# How substitutions change a nanobody's fit to a Sce7726 family protein

The starting design is a 121-residue nanobody that rests all three of its binding loops (CDRs) on a patch of helices and loops in a Sce7726 family protein from Comamonadaceae. All structures and outcomes here come from computed models of the complex, not from measurement.

Target sequence: MHKMSAPSITESDLRQAVRSRLLADATKSGGRLFEELGIEGGEARVDLALVDTQLSAFELKSDLDSFARMHNQIHAYNRVFDRVTLVTGPVYSEVSLALMPTWWGVWSAARRTNGTLGLRVLRKPKANPVQDRLSMAMLLWRAECIETLASHRGKLPPKRATKFELQEMLARELSVRTLREAVTSFLRKRQVGLLPPISLASDGSSDAVAFALNCLA

Starting nanobody: ELQLVESGGGLVQAGGSLTVSCAASGSTFSKVIMGWSRQAPGKERELVAEILLPRPPNYADTVKGRFTISRDNAKNTLYLQMNSLKPEDTAMYYCAAVVGYDGAGNKNIYWGQGTQVTVSG

This is the structural model for those sequences.
């Protein structure tokens, strides 16, 4: 028989607390916060991404969430982001430290006595040892791929190349460092809604409705 | 350093019940994902049930409502109660523990040796 703790920390509570902290961080760094950002060509989605000179992912696991699909999420995040942090309620915090890759950060959320939600850093993230250049390039829109390739090559790429072909060219021709510079620069510049919980792109992330359309692209 | 030893397998009549156990030796039993998988002759190993407290267990569709996974952290033991057994449940049943993910994101899984469950009739 399991003894159920009742710390009423929902995904919405967790998201709101993390969003507020990351918006403060973004303001200080000149970075940008994305929610529900599509990755791997829309095959996966990150809860929150902070983009400054680095790509930082934040996965939210409330006390009520399942770890059943964590394996696939770990692999998807590892291919894309420079830093990854798991944010949990107190139920999962100690388990998360034991289970997650050691370079992943872990934050624990808990209710303060005044009812607000506090965030505590249990482990800071380290540099990702296994980034995949194609997965990074897949964050770019077609026009951004063209601009990046043209700058790198000194000439325009083939006019008939598909977005995926352009992404493959970027992955073959650019280092992780150069790709990071391009990706973070373009993500910070995108014309998107400025409300903290959402980001917009022509076929990219936006509020919940627009995000679903981006994941299909 | 986690070791898993299954027991409790045997022959049972169709419609009967059986409980298999998995004794774990190691320091972090309560902090790992535990589960049962099975492999019938000529078939691939399939997940039967898994549990990470305090969440409810997950079950394969073929066993939902008939099988119950549970764990006793004080005894470092995982259980699978199997009710309404069918001949199709005949398989070697393996205990497994996922103790973490390495830097590349690959599972670090420990497996037991298995216990045979045979359902006749």
């Amino acid at each position: 028989m399991h003894k159920m703790s009742a710390p009423s920390i929902t995904e919405s509570d967790l998201r709101q607390a993390v969003r507020s902290r990351l918006l403060a961080d973004a303001t200080k760094s000149g970075g940008r916060l994305f929610e529900e950002l599509g990755i791997e060509g829309g095959e996966a989605r990150v809860d929150l991404a902070l983009v400054d000179t680095q790509l930082s992912a934040f996965e939210l696991k409330s006390d009520l969430d399942s770890f059943a699909r964590m394996h696939n999420q770990i692999h998807a995040y590892n291919r894309v982001f420079d830093r990854v942090t798991l944010v949990t309620g107190p139920v999962y915090s100690e388990v998360s430290l034991a289970l997650m890759p050691t370079w992943w950060g872990v934050w624990s959320a808990a209710r303060r006595t005044n009812g607000t939600l506090g965030l505590r850093v249990l482990r800071k993230p380290k540099a990702n040892p296994v980034q995949d250049r194609l997965s990074m390039a897949m964050l770019l829109w077609r026009a951004e791929c063209i601009e990046t390739l043209a700058s790198h090559r000194g000439k325009l790429p083939p006019k008939r190349a598909t977005k995926f072909e352009l992404q493959e060219m970027l992955a073959r021709e650019l280092s992780v460092r150069t790709l990071r510079e391009a990706v973070t620069s373009f993500l910070r510049k995108r014309q998107v809604g400025l409300l903290p919980p959402i980001s917009l792109a022509s076929d990219g992330s936006s509020d919940a409705v627009a995000f679903a359309l981006n994941c299909l692209a | 350093e986690l070791q898993l030893v299954e027991s409790g397998g045997g022959l049972v009549q169709a419609g009967g019940s059986l409980t298999v156990s998995c004794a774990a030796s190691g320091s972090t039993f309560s902090k790992v994902i535990m589960g049962w998988s099975r492999q019938a002759p000529g078939k691939e190993r399939e997940l039967v049930a898994e549990i990470l407290l305090p969440r409810p267990p997950n079950y394969a569709d073929t066993v939902k409502g008939r099988f119950t996974i549970s764990r006793d952290n004080a005894k470092n033991t995982l259980y699978l109660q199997m009710n309404s057994l069918k001949p199709e449940d005949t398989a070697m049943y393996y205990c497994a523990a996922v103790v973490g993910y390495d830097g590349a994101g690959n599972k670090n899984i420990y497996w037991g040796q298995g216990t045979q469950v045979t359902v006749s009739g």

Numbering runs sequentially along each chain, with no antibody scheme. In CDR1, K31 forms a salt bridge with target E94, and I33 lies against target L99. In CDR2, L52, P54 and R55 cover a surface that includes target F67, V91, Y92 and V95. CDR3 sets Y101 among target H71, I74, M100 and P101. Each candidate is built on the best design so far, the current lead, and compared with it.

## E50V/A104Y

What happens when binder E50, which grazes target A68, becomes valine, and binder A104, which grazes target H75, N78 and V130, becomes tyrosine?

The candidate comes out behind in the prediction. It has no reliable placement on the target, so there are no new contacts to interpret, and the pair does not show which substitution is responsible.

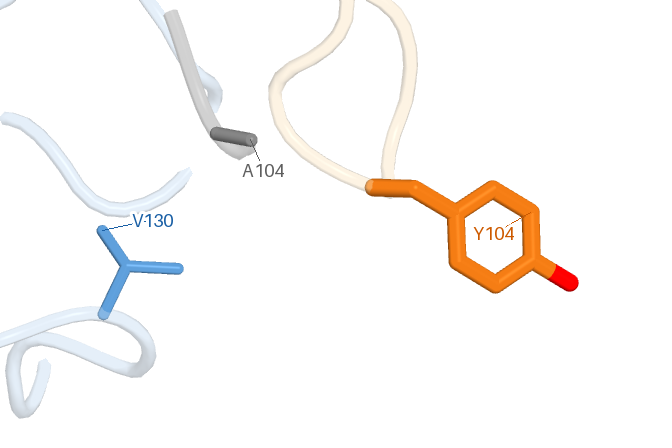
A104Y near target V130, with the variant laid onto the earlier pose, the old side chain gray, the new one orange and the target blue. These views use one predicted model apiece and draw its polar contacts as dashes; the description keeps to bonds found in a majority of the models.

## E50L

How does leucine alone fare in place of binder E50, at that glancing contact with target A68?

It falls behind in the prediction, again with an uncertain pose. A nonpolar side chain may lack something the glutamate supplies, but so faint a contact does not explain the loss.

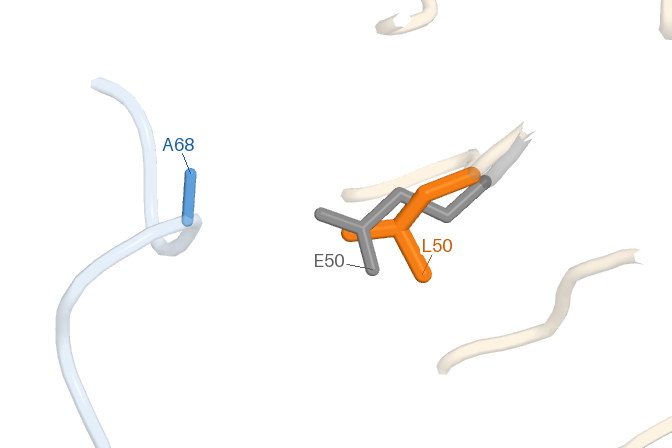
E50L beside target A68, with the variant laid onto the earlier pose.

## L53G

Binder L53 in CDR2 has no consistent contact with the target, so what does reducing it to glycine do?

The two designs come out about level, and the starting design remains the current lead. Glycine finds no steady partner either, which suggests this side chain contributes little in the starting pose.

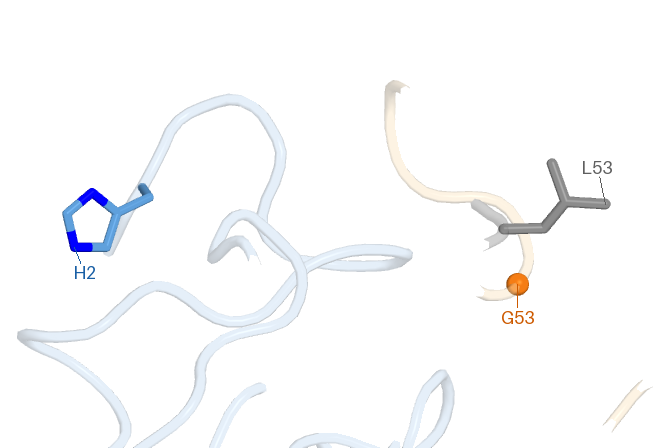
L53G shown with target H2.

## R55F

Binder R55 lies against target L64, D65 and Y92, hydrogen bonding to the backbone of the first two. What if it becomes phenylalanine?

This candidate comes out far ahead in the prediction and becomes the current lead. F55 meets target D65, F67 and Y92, and a ring among aromatic neighbors probably outweighs the lost hydrogen bonds. Binder K31 now reaches target A98, while binder E50 touches target F67 and hydrogen bonds to H71. Binder L52 and P54 lose target Y92 and V91, respectively.

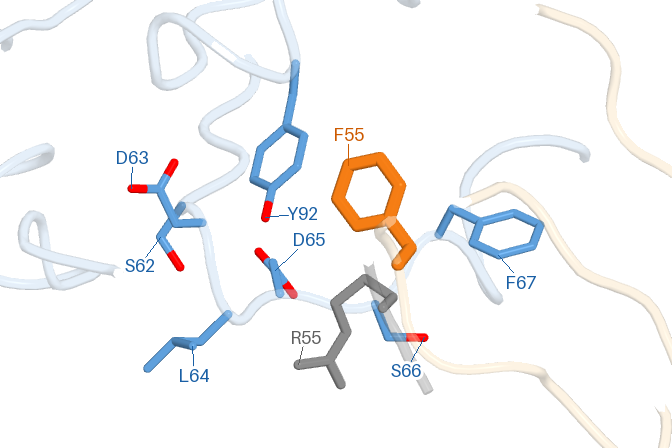
R55F with target residues S62 through F67 and Y92.

## Y101M/K107H

Binder Y101 now hydrogen bonds to target H71, contacts H71, I74, M100 and P101, and pairs backbones with L99. Binder K107 also leans on H71. How do methionine at 101 and histidine at 107 compare?

Together they land far behind in the prediction, without a dependable pose. Losing a well-surrounded aromatic ring is a plausible cause, though the two effects cannot be separated.

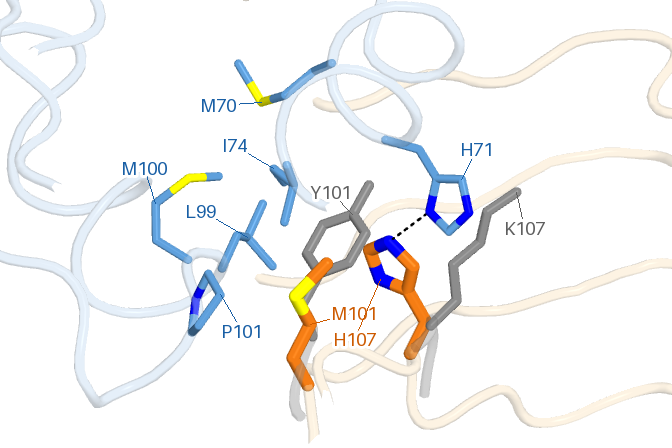
Y101M/K107H with target M70, H71, I74, L99, M100 and P101.

## G103V

Binder G103 hydrogen bonds through its backbone to target W103. What does a valine side chain change?

It moves the design ahead in the prediction and is carried forward. V103 keeps the bond and also presses against the target tryptophan, likely burying more nonpolar surface. Elsewhere, binder F55 adds target K61 and D63, binder L52 trades target V95 for Y92, and binder E50 loses its bond to target H71.

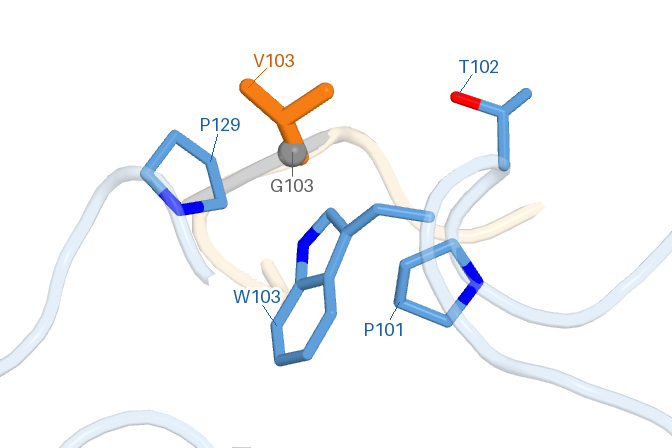
G103V with target P101, T102, W103 and P129.

## N58Q

What follows when binder N58, resting on target A68, is lengthened to glutamine?

The prediction puts this candidate behind. Q58 only brushes target S66, suggesting that the longer amide fits poorly beside A68. Binder L52 exchanges target Y92 for V95 and L99, and binder F55 lets go of target K61 and D63.

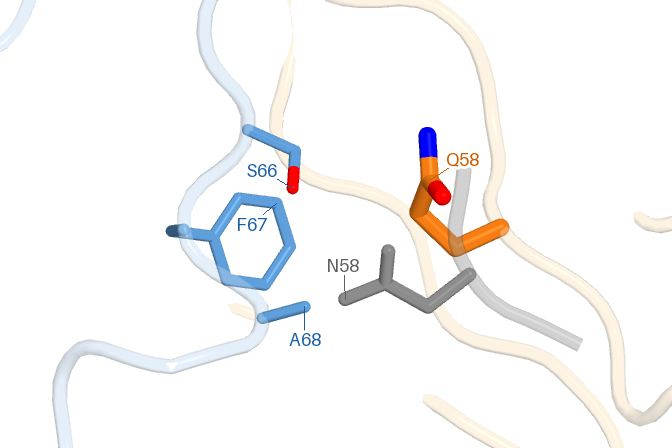
N58Q with target S66, F67 and A68.

## E50V

In the current lead, binder E50 sits against target F67. How does valine do here on its own?

It comes out far behind in the prediction, and no trustworthy pose emerges. Every candidate with a nonpolar residue at 50 has trailed, whatever the glutamate was touching. Its charge or polarity may matter, but the contacts do not show how.

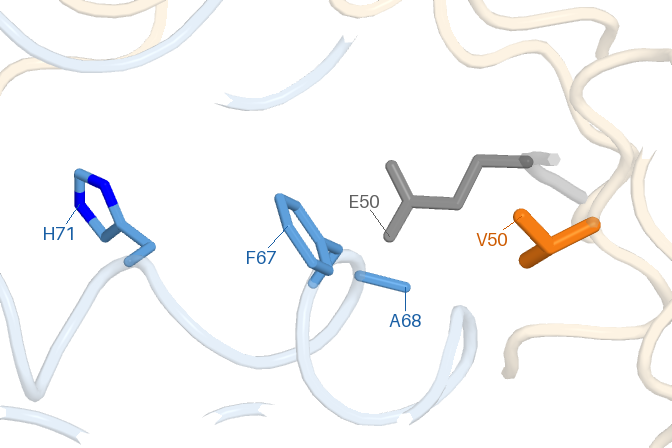
E50V with target F67, A68 and H71.

## P54E/P57Q

Of two CDR2 prolines, P54 is again touching target V91 and P57 has no regular partner. What if they become glutamate and glutamine?

The pair comes out ahead in the prediction, and both join the current lead. E54 makes no lasting contact, but Q57 meets target S66 and hydrogen bonds to the F67 backbone. Binder L53 settles on target Y92 and V95, and binder L52 gains target L99, while binder E50 loses target F67 and binder F55 loses target K61 and D63. The new bond and a freer loop could both help, and neither substitution can take sole credit.

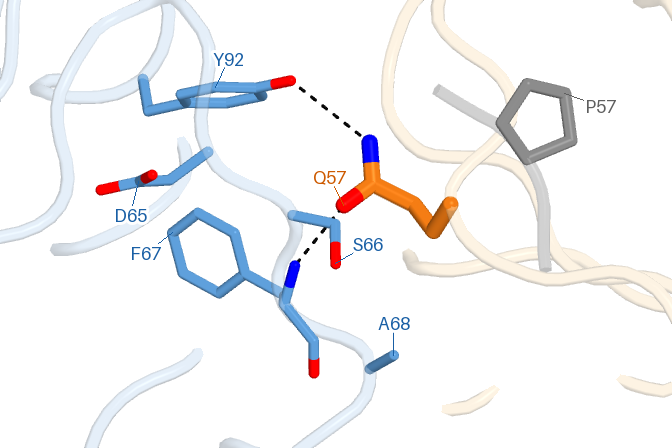
P57Q with target D65, S66, F67, A68 and Y92.

## S30W/N58I

Binder S30 skims target V95, and binder N58 still rests on target A68. What do tryptophan at 30 and isoleucine at 58 bring?

They leave the design behind in the prediction. W30 finds no stable contact. I58 covers target F67 and A68, binder I33 gains F67, and binder F55 gains target D65 and F67. However, binder Q57 loses its hold on target S66 and the F67 backbone, which may cost more than the added packing returns. Either substitution could contribute.

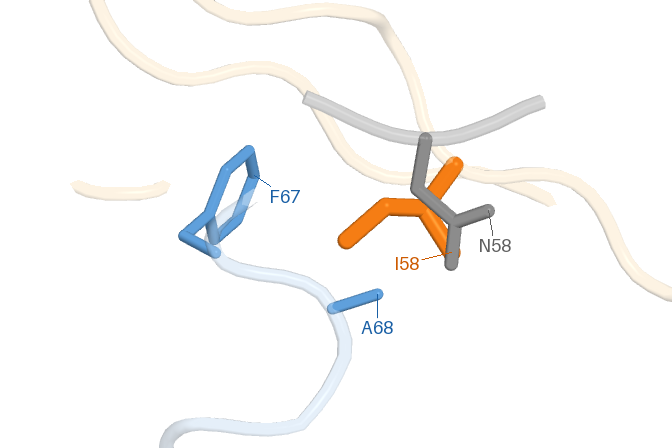
N58I with target F67 and A68.

## Y101W

Binder Y101 remains among target H71, I74, M100 and P101, its backbone bonded to that of L99. How does tryptophan fare there?

Tryptophan pulls ahead in the prediction, making this the current lead. W101 retains those interactions, adds packing against target M70 and L99, and hydrogen bonds to H71. The larger indole ring seems to fill this mostly nonpolar site better while still offering a polar NH group.

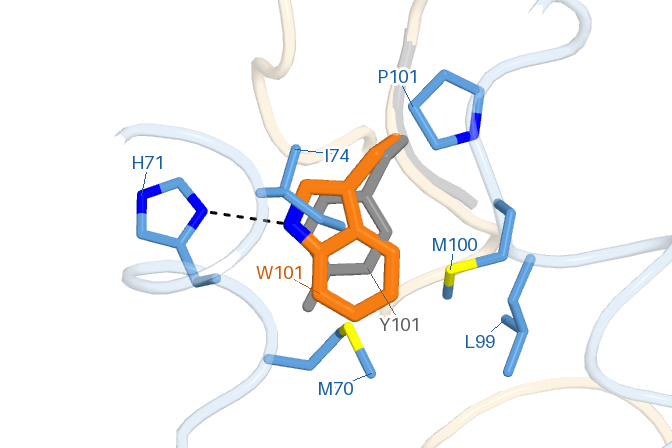
Y101W with target M70, H71, I74, L99, M100 and P101.

## Q57N

Binder Q57 now lies on target S66, bonds to it through its own backbone, and also hydrogen bonds to target Y92 and the F67 backbone. What does shortening it to asparagine do?

The candidate drops far behind in the prediction. N57 touches target S66 and F67 and keeps the bond to the F67 backbone, but the other hydrogen bonds disappear. Glutamine's extra carbon probably gives the reach to bridge the target's loop and helix.

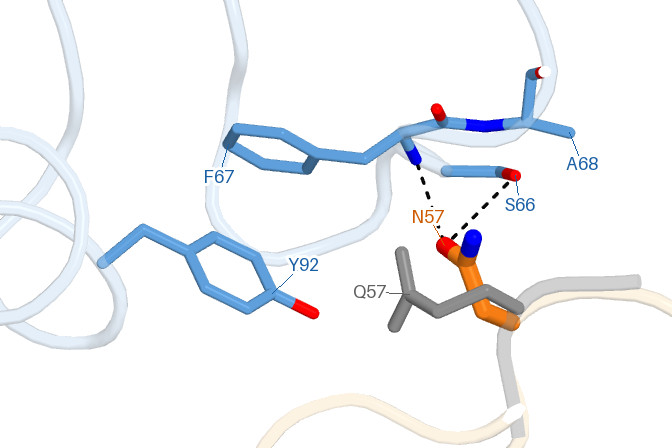
Q57N with target S66, F67, A68 and Y92.

## W101L

Binder W101 spans target M70, H71 and I74 on one side and L99 through P101 on the other. What if leucine takes its place?

The prediction places leucine far behind. It keeps only target I74, P101 and the backbone bond to L99. Binder F55 also loses target Y92, and new backbone bonds from binder A104 to target H75 and N78 do not compensate. The site appears to need a broad aromatic ring as well as hydrophobicity.

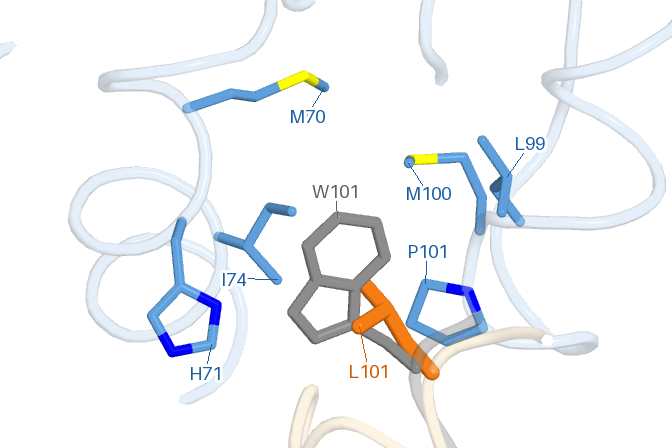
W101L with target M70, H71, I74, L99, M100 and P101.

## I33V

How does the design respond when binder I33, set against target L99, is trimmed to valine?

It comes out behind in the prediction. V33 still touches L99, and the backbone of binder G105 gains a bond to target H75, so the contacts do not explain the result. The smaller side chain may simply fit less snugly.

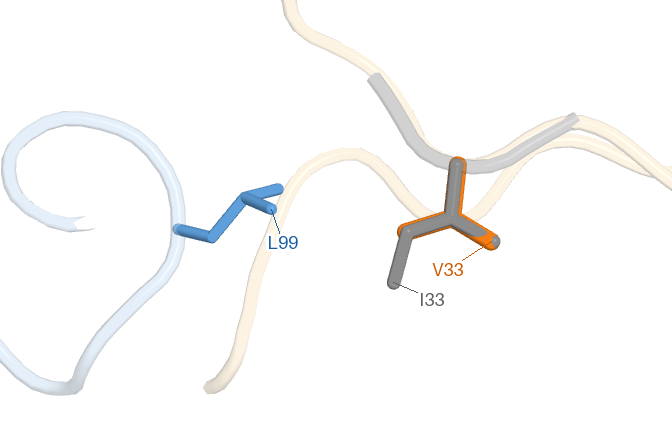
I33V beside target L99.

## L53T

Binder L53 now lies across target V91, Y92 and V95. What does threonine do there?

This candidate ends up behind in the prediction. The pose shifts, T53 keeps target Y92 and V95 but misses V91, and binder F55 loses Y92. A short polar residue likely suits this nonpolar helix face less well. Glycine was tolerated earlier, presumably because position 53 was not yet engaged.

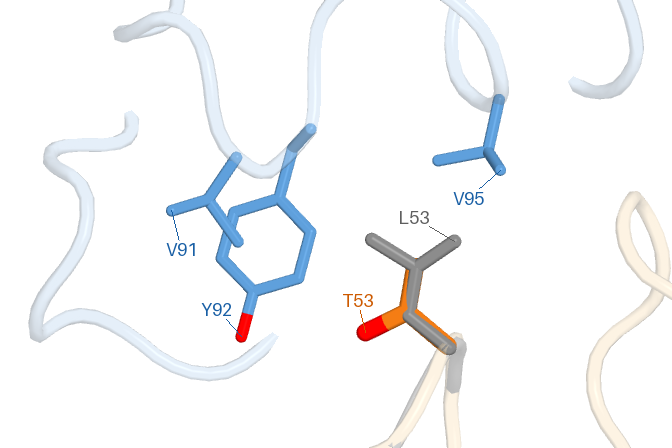
L53T with target V91, Y92 and V95, the old binder laid onto the new pose.

## R55F/G103V/P54E/P57Q/Y101W

The best design overall carries these five substitutions. It comes out far ahead of the start in the prediction, with a confidently modelled interface.

Final nanobody: ELQLVESGGGLVQAGGSLTVSCAASGSTFSKVIMGWSRQAPGKERELVAEILLEFPQNYADTVKGRFTISRDNAKNTLYLQMNSLKPEDTAMYYCAAVVGWDVAGNKNIYWGQGTQVTVSG

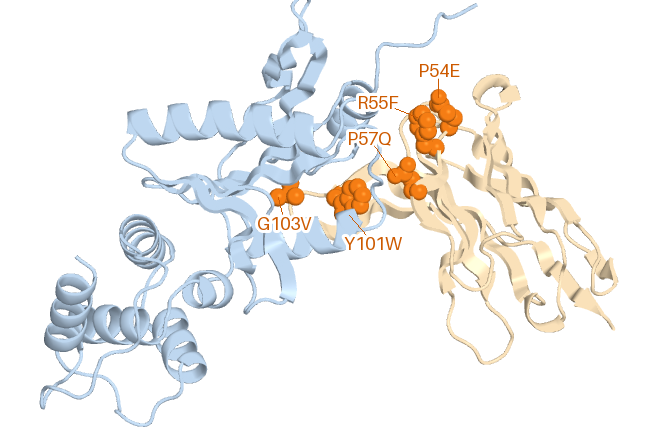
The whole final complex, with the target pale blue, the binder pale orange and side chains that differ from the start as orange spheres.

What does this target want from a binder?

In CDR3, the predictions favor a large aromatic at 101, with tryptophan the best of those tried, and valine over glycine at 103 to rest on target W103. They favor nonpolar side chains at binder 33, 52, 53 and 55, here isoleucine, two leucines and phenylalanine, to cover target F67, V91, Y92, V95 and L99. Beside that patch they favor polar residues of the right length: glutamine at 57 to link target S66, F67 and Y92, and asparagine at 58 against target A68.

They argue against shrinking binder 33, 57 or 101, lengthening 58 to glutamine, or putting threonine at 53 once it meets the helix. They also disfavor valine or leucine in place of binder E50, however little that glutamate appears to touch.